# Minibinder substitutions against a Hyphomicrobiales phage-related protein

The target was a phage-related protein from Hyphomicrobiales, or possibly one domain of it. Its site combined a helical face, bearing both hydrophobic and charged side chains, with neighboring strands and loops.

Target sequence: MSLSEQYRRDEELNARLTILKAVHEEHDHQLNDILIQKRLDYFGHRKSKDWVRTQLRAMADLGVFTLREIGTAMVAEITETGIDHVERRTIIEGIARPGAAR

Starting minibinder, 94 residues: GAKLDEDETEIERRRRTGSGTPADRAVDDIKFALFDIDKALFKTAEKLQELAEANGGDPELVKAYEKAQKHAEDTDAAHTKIVRKLEKWLAKQR

The two are predicted to dock like this:
Amino acid sequence: MSLSEQYRRDEELNARLTILKAVHEEHDHQLNDILIQKRLDYFGHRKSKDWVRTQLRAMADLGVFTLREIGTAMVAEITETGIDHVERRTIIEGIARPGAAR
Amino acid sequence: GAKLDEDETEIERRRRTGSGTPADRAVDDIKFALFDIDKALFKTAEKLQELAEANGGDPELVKAYEKAQKHAEDTDAAHTKIVRKLEKWLAKQR
Repeated sequence: MSLSEQYRRDEELNARLTILKAVHEEHDHQLNDILIQKRLDYFGHRKSKDWVRTQLRAMADLGVFTLREIGTAMVAEITETGIDHVERRTIIEGIARPGAAR
Repeated sequence: GAKLDEDETEIERRRRTGSGTPADRAVDDIKFALFDIDKALFKTAEKLQELAEANGGDPELVKAYEKAQKHAEDTDAAHTKIVRKLEKWLAKQR
């Protein structure tokens, strides 16, 4: 794996953590791809809807989301496994580890 | 530890880093208000779909869901245009 591929992979893993946290913050533990895209855009991380959907499908394969379709939107719901990763009770390969804030 | 109540909003972070003018902060406030509206509309449509599914696809509930979903999608598109105009305006104030 080249250095540029490693950098891109690391940025992808950090974006997945951002997405996971954004969904976890919702009262119903759900957020759709359109809203996730807008949330990422606020931090200067403009991504296509297709890119977001690709991440959501990959994260569901890792067991941290369940996904369903509503209209043109894909809704992600965080699982117990995803919550355990955010709260540092487990380590999920393929998503950046949450920082130890102190 | 002792507590407690420390929370740094994105608006506070902008001020702390010295990147925000009053206009920057106003545009941030508008973005978050529009985002909150978008969230409420999409979640309303989601609840209507769940209700329709729980009631055997009742035609009146499906119709309500479809209207709510279209409203959410149309409103999201409109809010995106507003935000892009505000971003262009803000860039010219510098």

All structures and effects on binding described here came from computation, not measurement.

At the start, the binder's second helix laid Phe35 and Phe42 against the target helix around Leu35. Binder Asp38 and Asp76 paired with target Lys38, while binder Lys39 and Lys43 met the acidic patch of target Glu26 and Asp28. Each variant altered the working design, meaning the best-ranked binder so far.

## Variant 1: aspartate 5 to glutamate, aspartate 7 to glycine

Neither aspartate, both in the binder's N-terminal loop, had a lasting target contact. Computed binding went up, and this became the working design. The pose shifted: the Gly7 backbone hydrogen-bonded to target Lys21, binder Glu12 paired with that lysine, and binder Ile11 met target Arg39. Glu5 stayed free. Glycine's flexibility may have helped the loop settle, but neither substitution was tested alone.

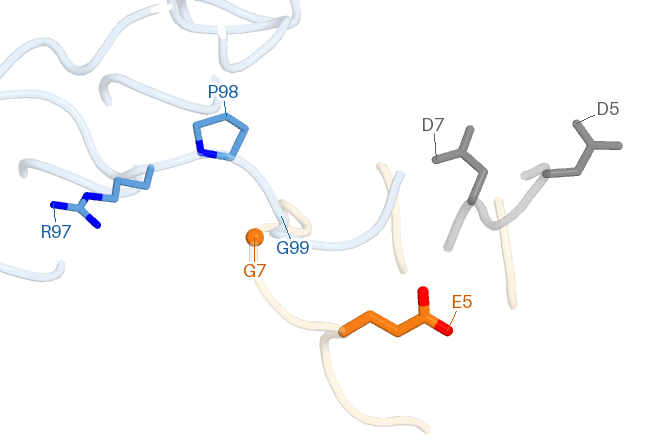
Aspartate 5 to glutamate and aspartate 7 to glycine near target Arg97, Pro98 and Gly99, with the old binder overlaid on the new pose (old side chains gray, new orange, target blue). Only one of the repeated predictions is pictured each time, with dashes for its possible hydrogen bonds; the description keeps to bonds found in a majority of the models.

## Variant 2: isoleucine 11 to aspartate, aspartate 28 to tryptophan

Ile11, in the first helix, rested against target Arg39 and Phe43, and binder Asp28, in the second, grazed that phenylalanine. The variant ranked about the same and was set aside. Asp11 formed a salt bridge with target Arg39 and Trp28 covered target Phe43, perhaps just replacing the isoleucine's contribution. Binder Arg15 lost its bridge to target Glu25.

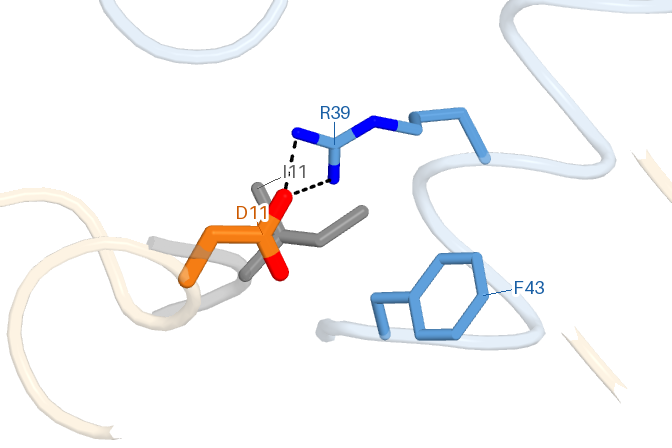
Isoleucine 11 to aspartate, with target Arg39 and Phe43.

## Variant 3: threonine 9 to glycine, histidine 79 to phenylalanine

Loop residue Thr9 lay against target Thr18 and Lys21, while His79, in the third helix, brushed target Lys38 and Tyr42. Computed binding held level, so the working design stood. In a shifted pose, Gly9 lost contact and Phe79 only skimmed target Tyr42, suggesting that neither old side chain was essential.

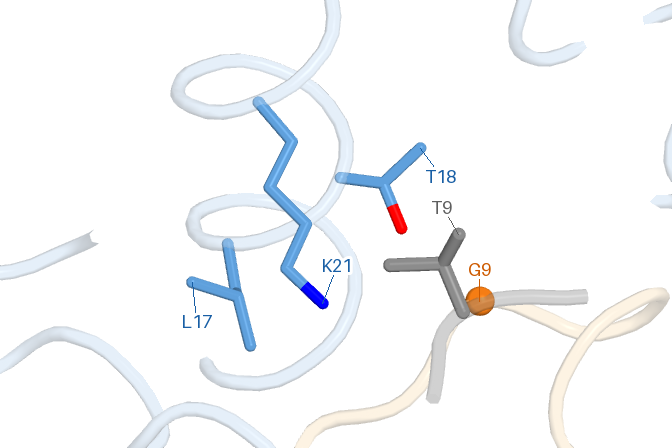
Threonine 9 to glycine, with target Leu17, Thr18 and Lys21.

## Variant 4: glutamate 12 to aspartate

Glu12, in the first helix, formed a salt bridge with target Lys21. Shortening it left the ranking essentially unchanged, and it was not adopted. Asp12 paired with target Arg39 instead, apparently an even trade of basic partners.

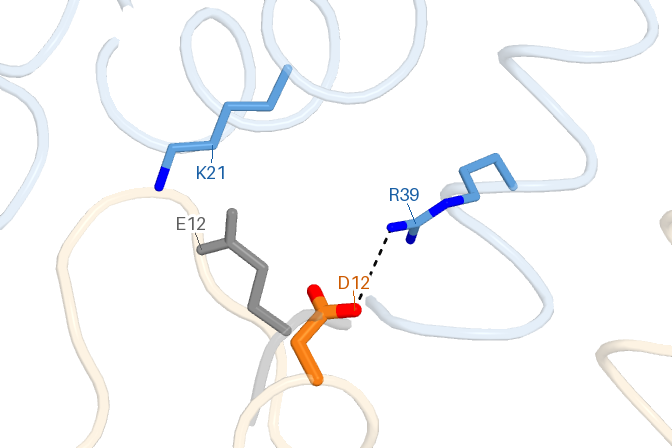
Glutamate 12 to aspartate, with target Lys21 and Arg39.

## Variant 5: aspartate 24 to glutamine

Asp24, early in the second helix, had no persistent target partner. The prediction came out about even, and aspartate stayed. Gln24 found no partner either, consistent with a position outside the interface, although the binder's loop contacts rearranged.

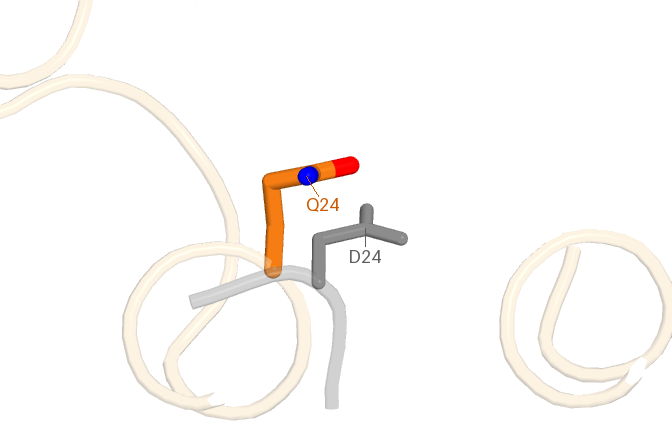
Aspartate 24 to glutamine, with no target residue close enough to draw.

## Variant 6: arginine 15 to glutamine, aspartate 76 to tyrosine

Arg15, in the first helix, paired with target Glu25, and Asp76, in the third, with target Lys38. The variant ranked worse and was dropped. Gln15 disengaged, while Tyr76 still touched target Lys38 but could not complement its charge. Because the Arg15 bridge had vanished harmlessly in variants 2 and 4, losing Asp76 seemed the likelier cause, though it was not isolated.

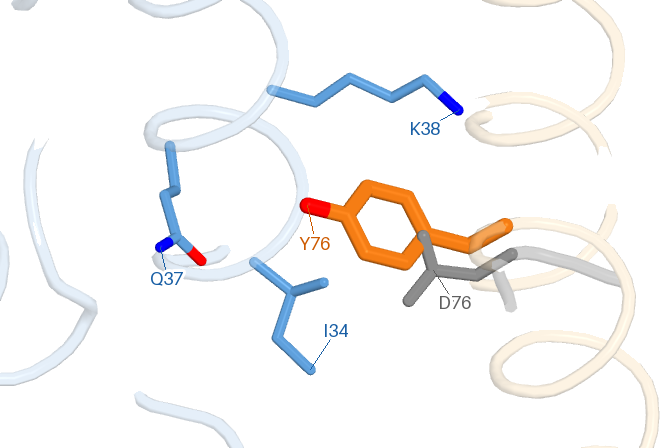
Aspartate 76 to tyrosine, with target Ile34, Gln37 and Lys38.

## Variant 7: isoleucine 11 to lysine, aspartate 76 to histidine

Ile11 contacted target Arg39 and Phe43, and Asp76 bridged to target Lys38. Computed binding went down, and neither substitution was kept. The pose moved, leaving Lys11 unengaged and His76 against target Lys38, with a hydrogen bond to target Tyr42. The missing salt bridge may again have mattered, as may a positive charge introduced near target Arg39.

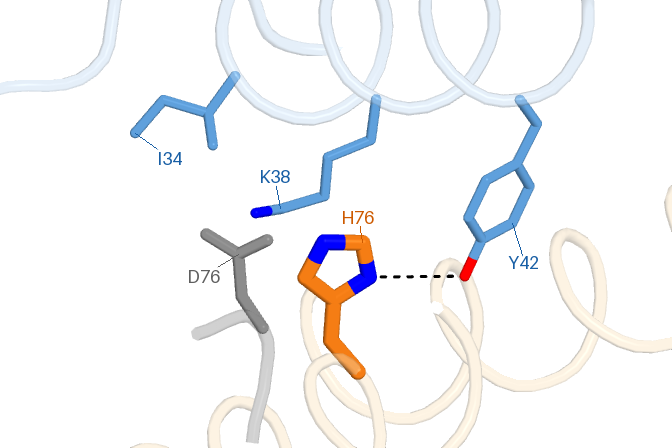
Aspartate 76 to histidine, with target Ile34, Lys38 and Tyr42.

## Variant 8: lysine 39 to glutamine

Binder Lys39 lay along target Leu35 and formed a salt bridge with target Glu26. The variant came out behind in the prediction, so lysine remained. Gln39 preserved the leucine contact but offered the glutamate only a neutral hydrogen bond, suggesting that this acidic patch favored a positive charge.

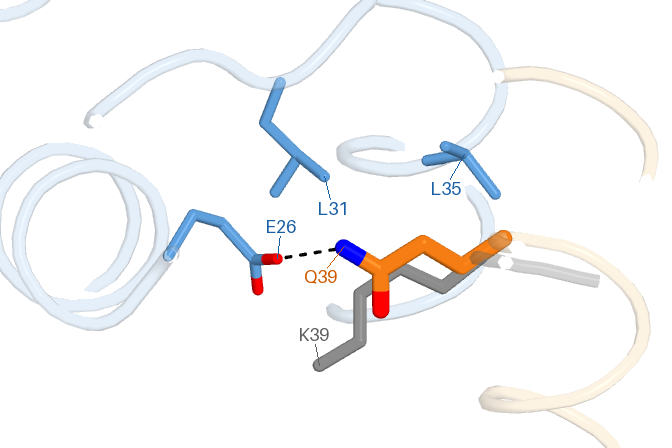
Lysine 39 to glutamine, with target Glu26, Leu31 and Leu35.

## Variant 9: arginine 14 to leucine, arginine 15 to aspartate

In the first helix, Arg14 leaned on target Phe43 and Arg15 paired with target Glu25. The pair of substitutions ranked worse and was discarded. Neither new residue held a contact, and binder Ile11 lost target Arg39 and Phe43. A general loosening of this helix from the target was a plausible cause.

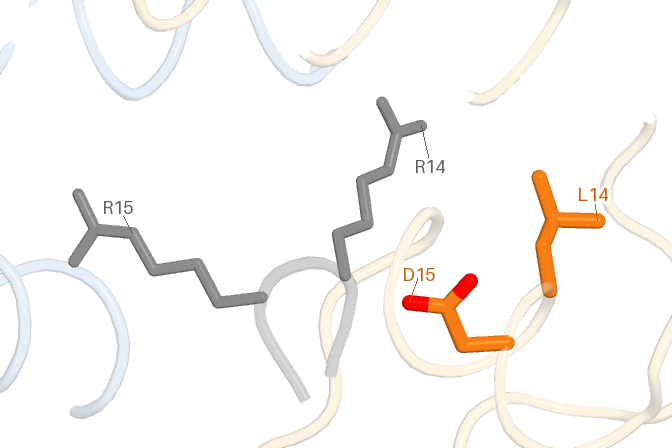
Arginine 14 to leucine and arginine 15 to aspartate, with the old binder overlaid on the new pose and no target residue nearby.

## Variant 10: aspartate 38 to tryptophan

Binder Asp38, midway along the second helix, made a salt bridge with target Lys38. Computed binding fell, and aspartate was retained. Trp38 spread over target Ile34, Leu35 and Lys38, and the pose shifted. The added hydrophobic contact apparently could not offset the lost charge pair or the displacement caused by a bulky ring.

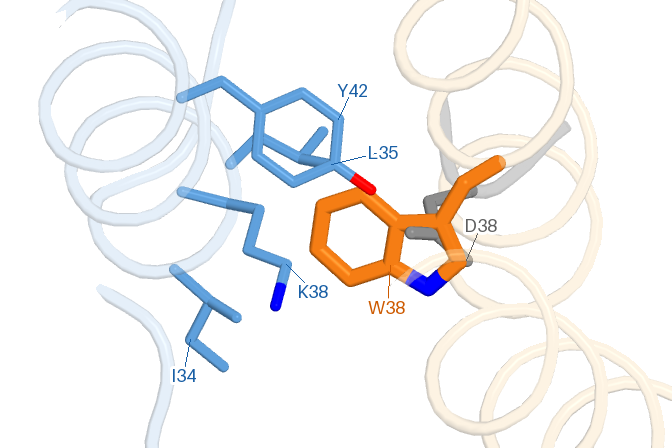
Aspartate 38 to tryptophan, with target Ile34, Leu35, Lys38 and Tyr42.

## Variant 11: arginine 13 to phenylalanine

Arg13, in the first helix, made no consistent target contact. This variant came out ahead in the prediction and became the working design. Phe13 had no partner either, so its own contacts did not explain the gain. The effect may have been indirect: the binder's loop left target Lys21 and engaged the target's C-terminal tail. Binder Leu4 met target Arg102 through packing and a backbone hydrogen bond, and binder Glu6 reached target Ala96.

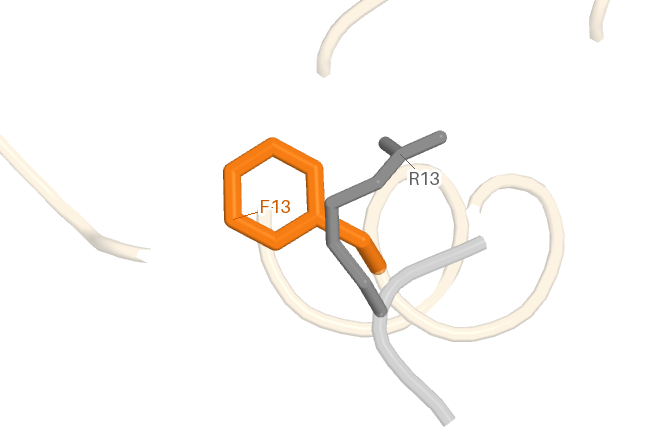
Arginine 13 to phenylalanine, with no target residue in drawing range.

## Variant 12: phenylalanine 35 to tyrosine, arginine 84 to lysine

Binder Phe35 nestled among target Leu35, Lys38, Arg39, Tyr42 and Phe43, while Arg84, in the third helix, paired with target Asp41. The variant ranked worse and was not carried forward. Tyr35 hydrogen-bonded to the backbone of target Leu35 but lost target Phe43, and the shorter Lys84 made no bridge. Either a hydroxyl in a snug site or the broken charge pair could have been responsible.

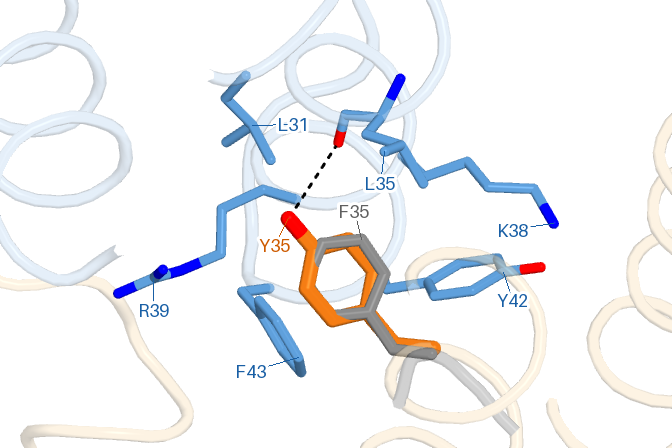
Phenylalanine 35 to tyrosine, with target Leu35, Lys38, Arg39, Tyr42 and Phe43.

## Variant 13: lysine 39 to tyrosine, glutamine 49 to valine

Binder Lys39 crossed target Leu31 and Leu35 and paired with target Glu26. Farther along the second helix, Gln49 touched target Ile70. Computed binding went down, leaving the working design in place. Tyr39 kept the packing and hydrogen-bonded to target Asp28, while Val49 contacted target Ile70 and Gly71. The lost salt bridge echoed variant 8, though valine may also have contributed.

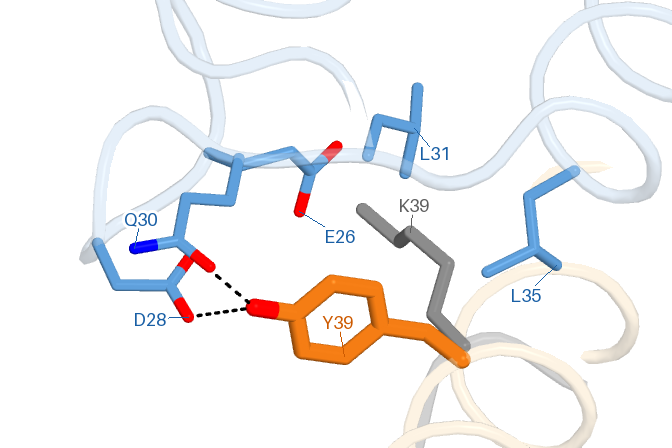
Lysine 39 to tyrosine, with target Glu26, Asp28, Leu31 and Leu35.

## Variant 14: phenylalanine 35 to valine, glutamine 49 to isoleucine

Binder Phe35 spanned the target helix from Leu35 to Phe43, and binder Gln49 rested on target Ile70. The prediction put this variant behind, and it was dropped. Val35 reached only target Tyr42 and Phe43, and Ile49 merely grazed target Ile70 and Gly71. Binder Asp38 also lost its bridge to target Lys38, so removing the ring may have unsettled the center of the interface.

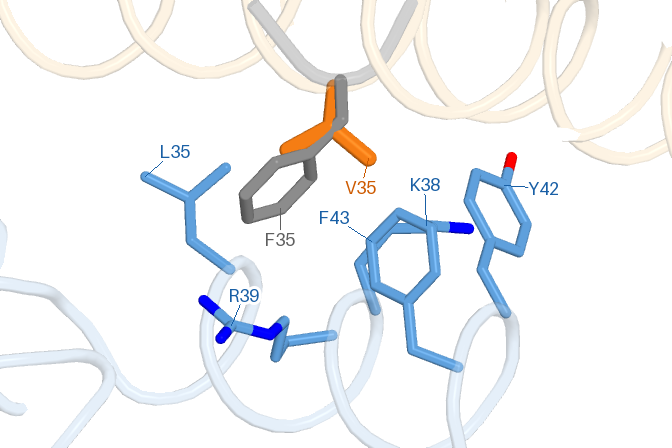
Phenylalanine 35 to valine, with target Leu35, Lys38, Arg39, Tyr42 and Phe43.

## Variant 15: leucine 4 to arginine, glutamate 5 to leucine

In the binder's loop, Leu4 held target Arg102, while Glu5 lightly touched target Ala100, Ala101 and Arg102. The variant ranked worse and was set aside. Leu5 settled against target Gly99 and Ala101, but Arg4 had no partner and binder Glu6 lost much of its former packing. A more positive loop may have been repelled by target Arg102.

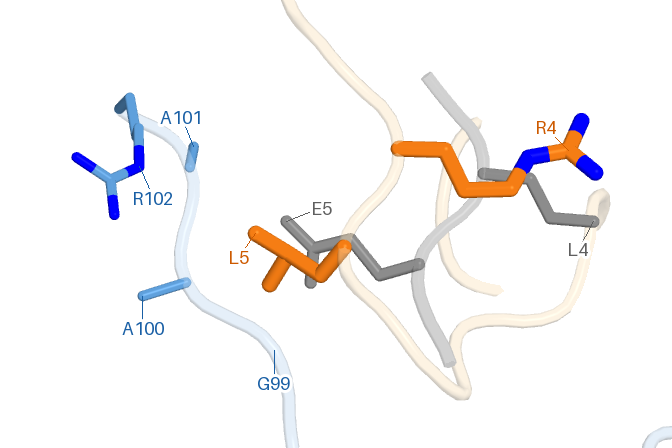
Leucine 4 to arginine and glutamate 5 to leucine, with target Gly99 through Arg102.

## Variant 16: glutamate 87 to proline

Glu87, late in the third helix, made only glancing contact with target Asp41. Computed binding declined, so glutamate stayed. Pro87 had no target partner, and the binder's loop lost backbone hydrogen bonds to target Ala100 and Arg102. Proline lacks the amide hydrogen a helix needs, so it may have disturbed the binder's fold.

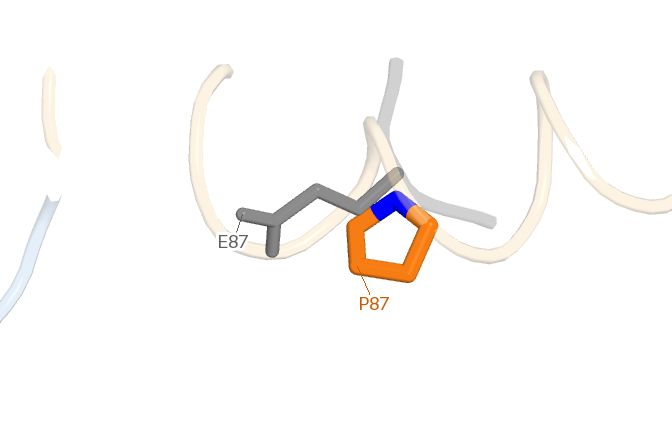
Glutamate 87 to proline, with the old binder overlaid on the new pose and no target residue nearby.

## Variant 17: glutamine 49 to tyrosine

Binder Gln49 sat against target Ile70, on a strand. The variant ranked better and became the working design. Tyr49 covered both target Ile70 and Gly71, with no contact changes elsewhere. Its flat ring probably suited the open surface beside a glycine. Valine and isoleucine had approached the same residues, but their companion substitutions prevented a fair comparison.

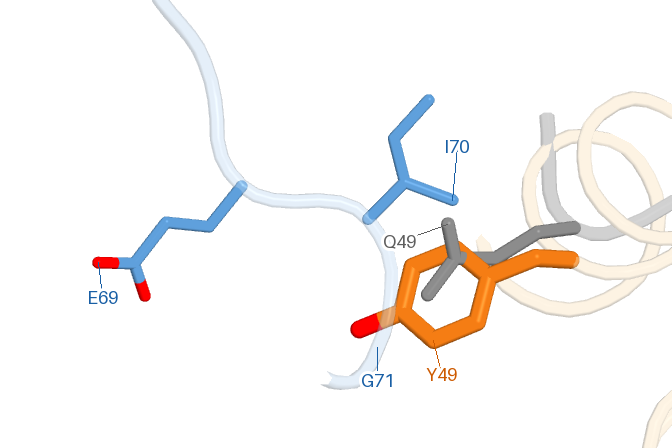
Glutamine 49 to tyrosine, with target Glu69, Ile70 and Gly71.

## Variant 18: lysine 31 to asparagine

Binder Lys31, in the second helix, ran along target Tyr42 and hydrogen-bonded to its backbone. Asparagine came out behind in the prediction and was not kept. Asn31 still touched the tyrosine but lost the hydrogen bond, probably for lack of reach. The binder's loop also gave up packing against target Ala96 and Ala100.

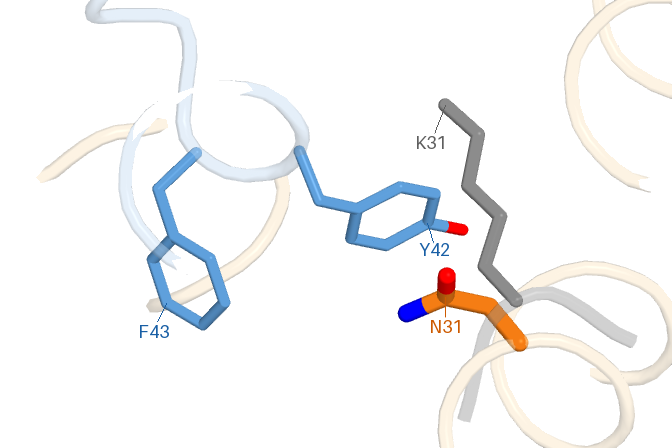
Lysine 31 to asparagine, with target Tyr42 and Phe43.

## Variant 19: tyrosine 65 to glutamate

Tyr65, in the third helix, only skirted target Gly71 and Thr72. Computed binding was about the same, and tyrosine remained. Glu65 made no lasting contact and nothing else changed, suggesting a peripheral position.

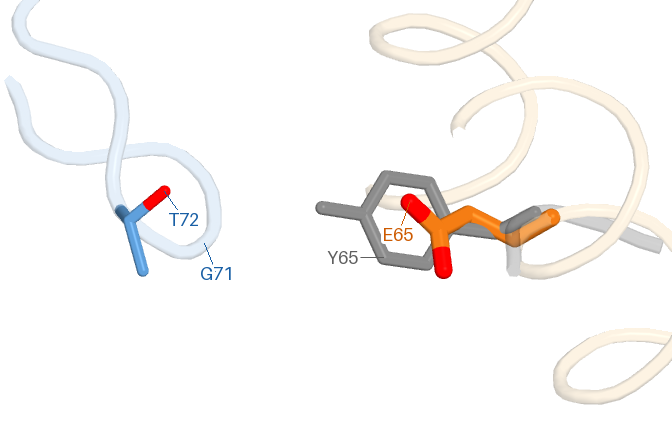
Tyrosine 65 to glutamate, with target Gly71 and Thr72.

## The final design and what the predictions favored

Variant 17 was the best overall, ranking far better than the start, with a confidently predicted interface. It carried aspartate 5 to glutamate, aspartate 7 to glycine, arginine 13 to phenylalanine and glutamine 49 to tyrosine.

Final sequence: GAKLEEGETEIEFRRRTGSGTPADRAVDDIKFALFDIDKALFKTAEKLYELAEANGGDPELVKAYEKAQKHAEDTDAAHTKIVRKLEKWLAKQR

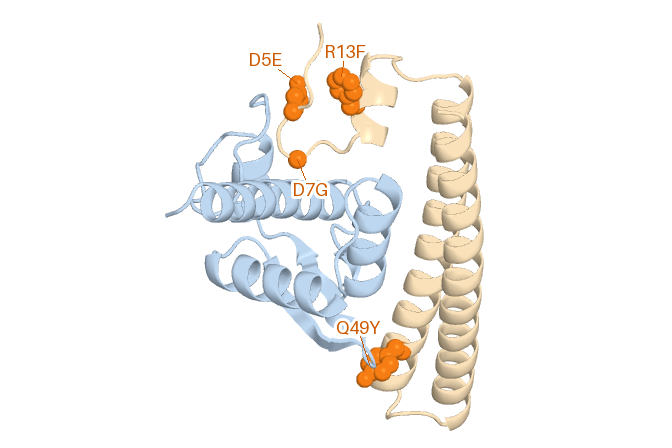
The final complex, with the target pale blue, the binder pale orange and side chains that differ from the start as orange spheres.

The predictions favored an aromatic face on the binder's second helix: Phe35 between target Leu35 and Phe43, Tyr49 over target Ile70 and Gly71, and Phe42, which was never varied, against target Ile34 and Leu35.

Around that face, they favored complementary charges: binder Asp38 and Asp76 for target Lys38, binder Lys39 and the untested Lys43 for the patch at target Glu26 and Asp28, and binder Arg84 for target Asp41. Support was clearest at binder positions 38 and 39, which were changed alone. A long lysine at binder position 31 reached the backbone of target Tyr42, and a binder loop bearing Leu4, Glu6 and Gly7 lay beside the target's tail.

The changes to avoid, as modelled, were trading central salt bridges for neutral or bulky groups and putting proline in the third helix. Paired substitutions also cautioned against shrinking or hydroxylating binder Phe35, replacing binder Arg14 and Arg15 together, and making the N-terminal loop more positive.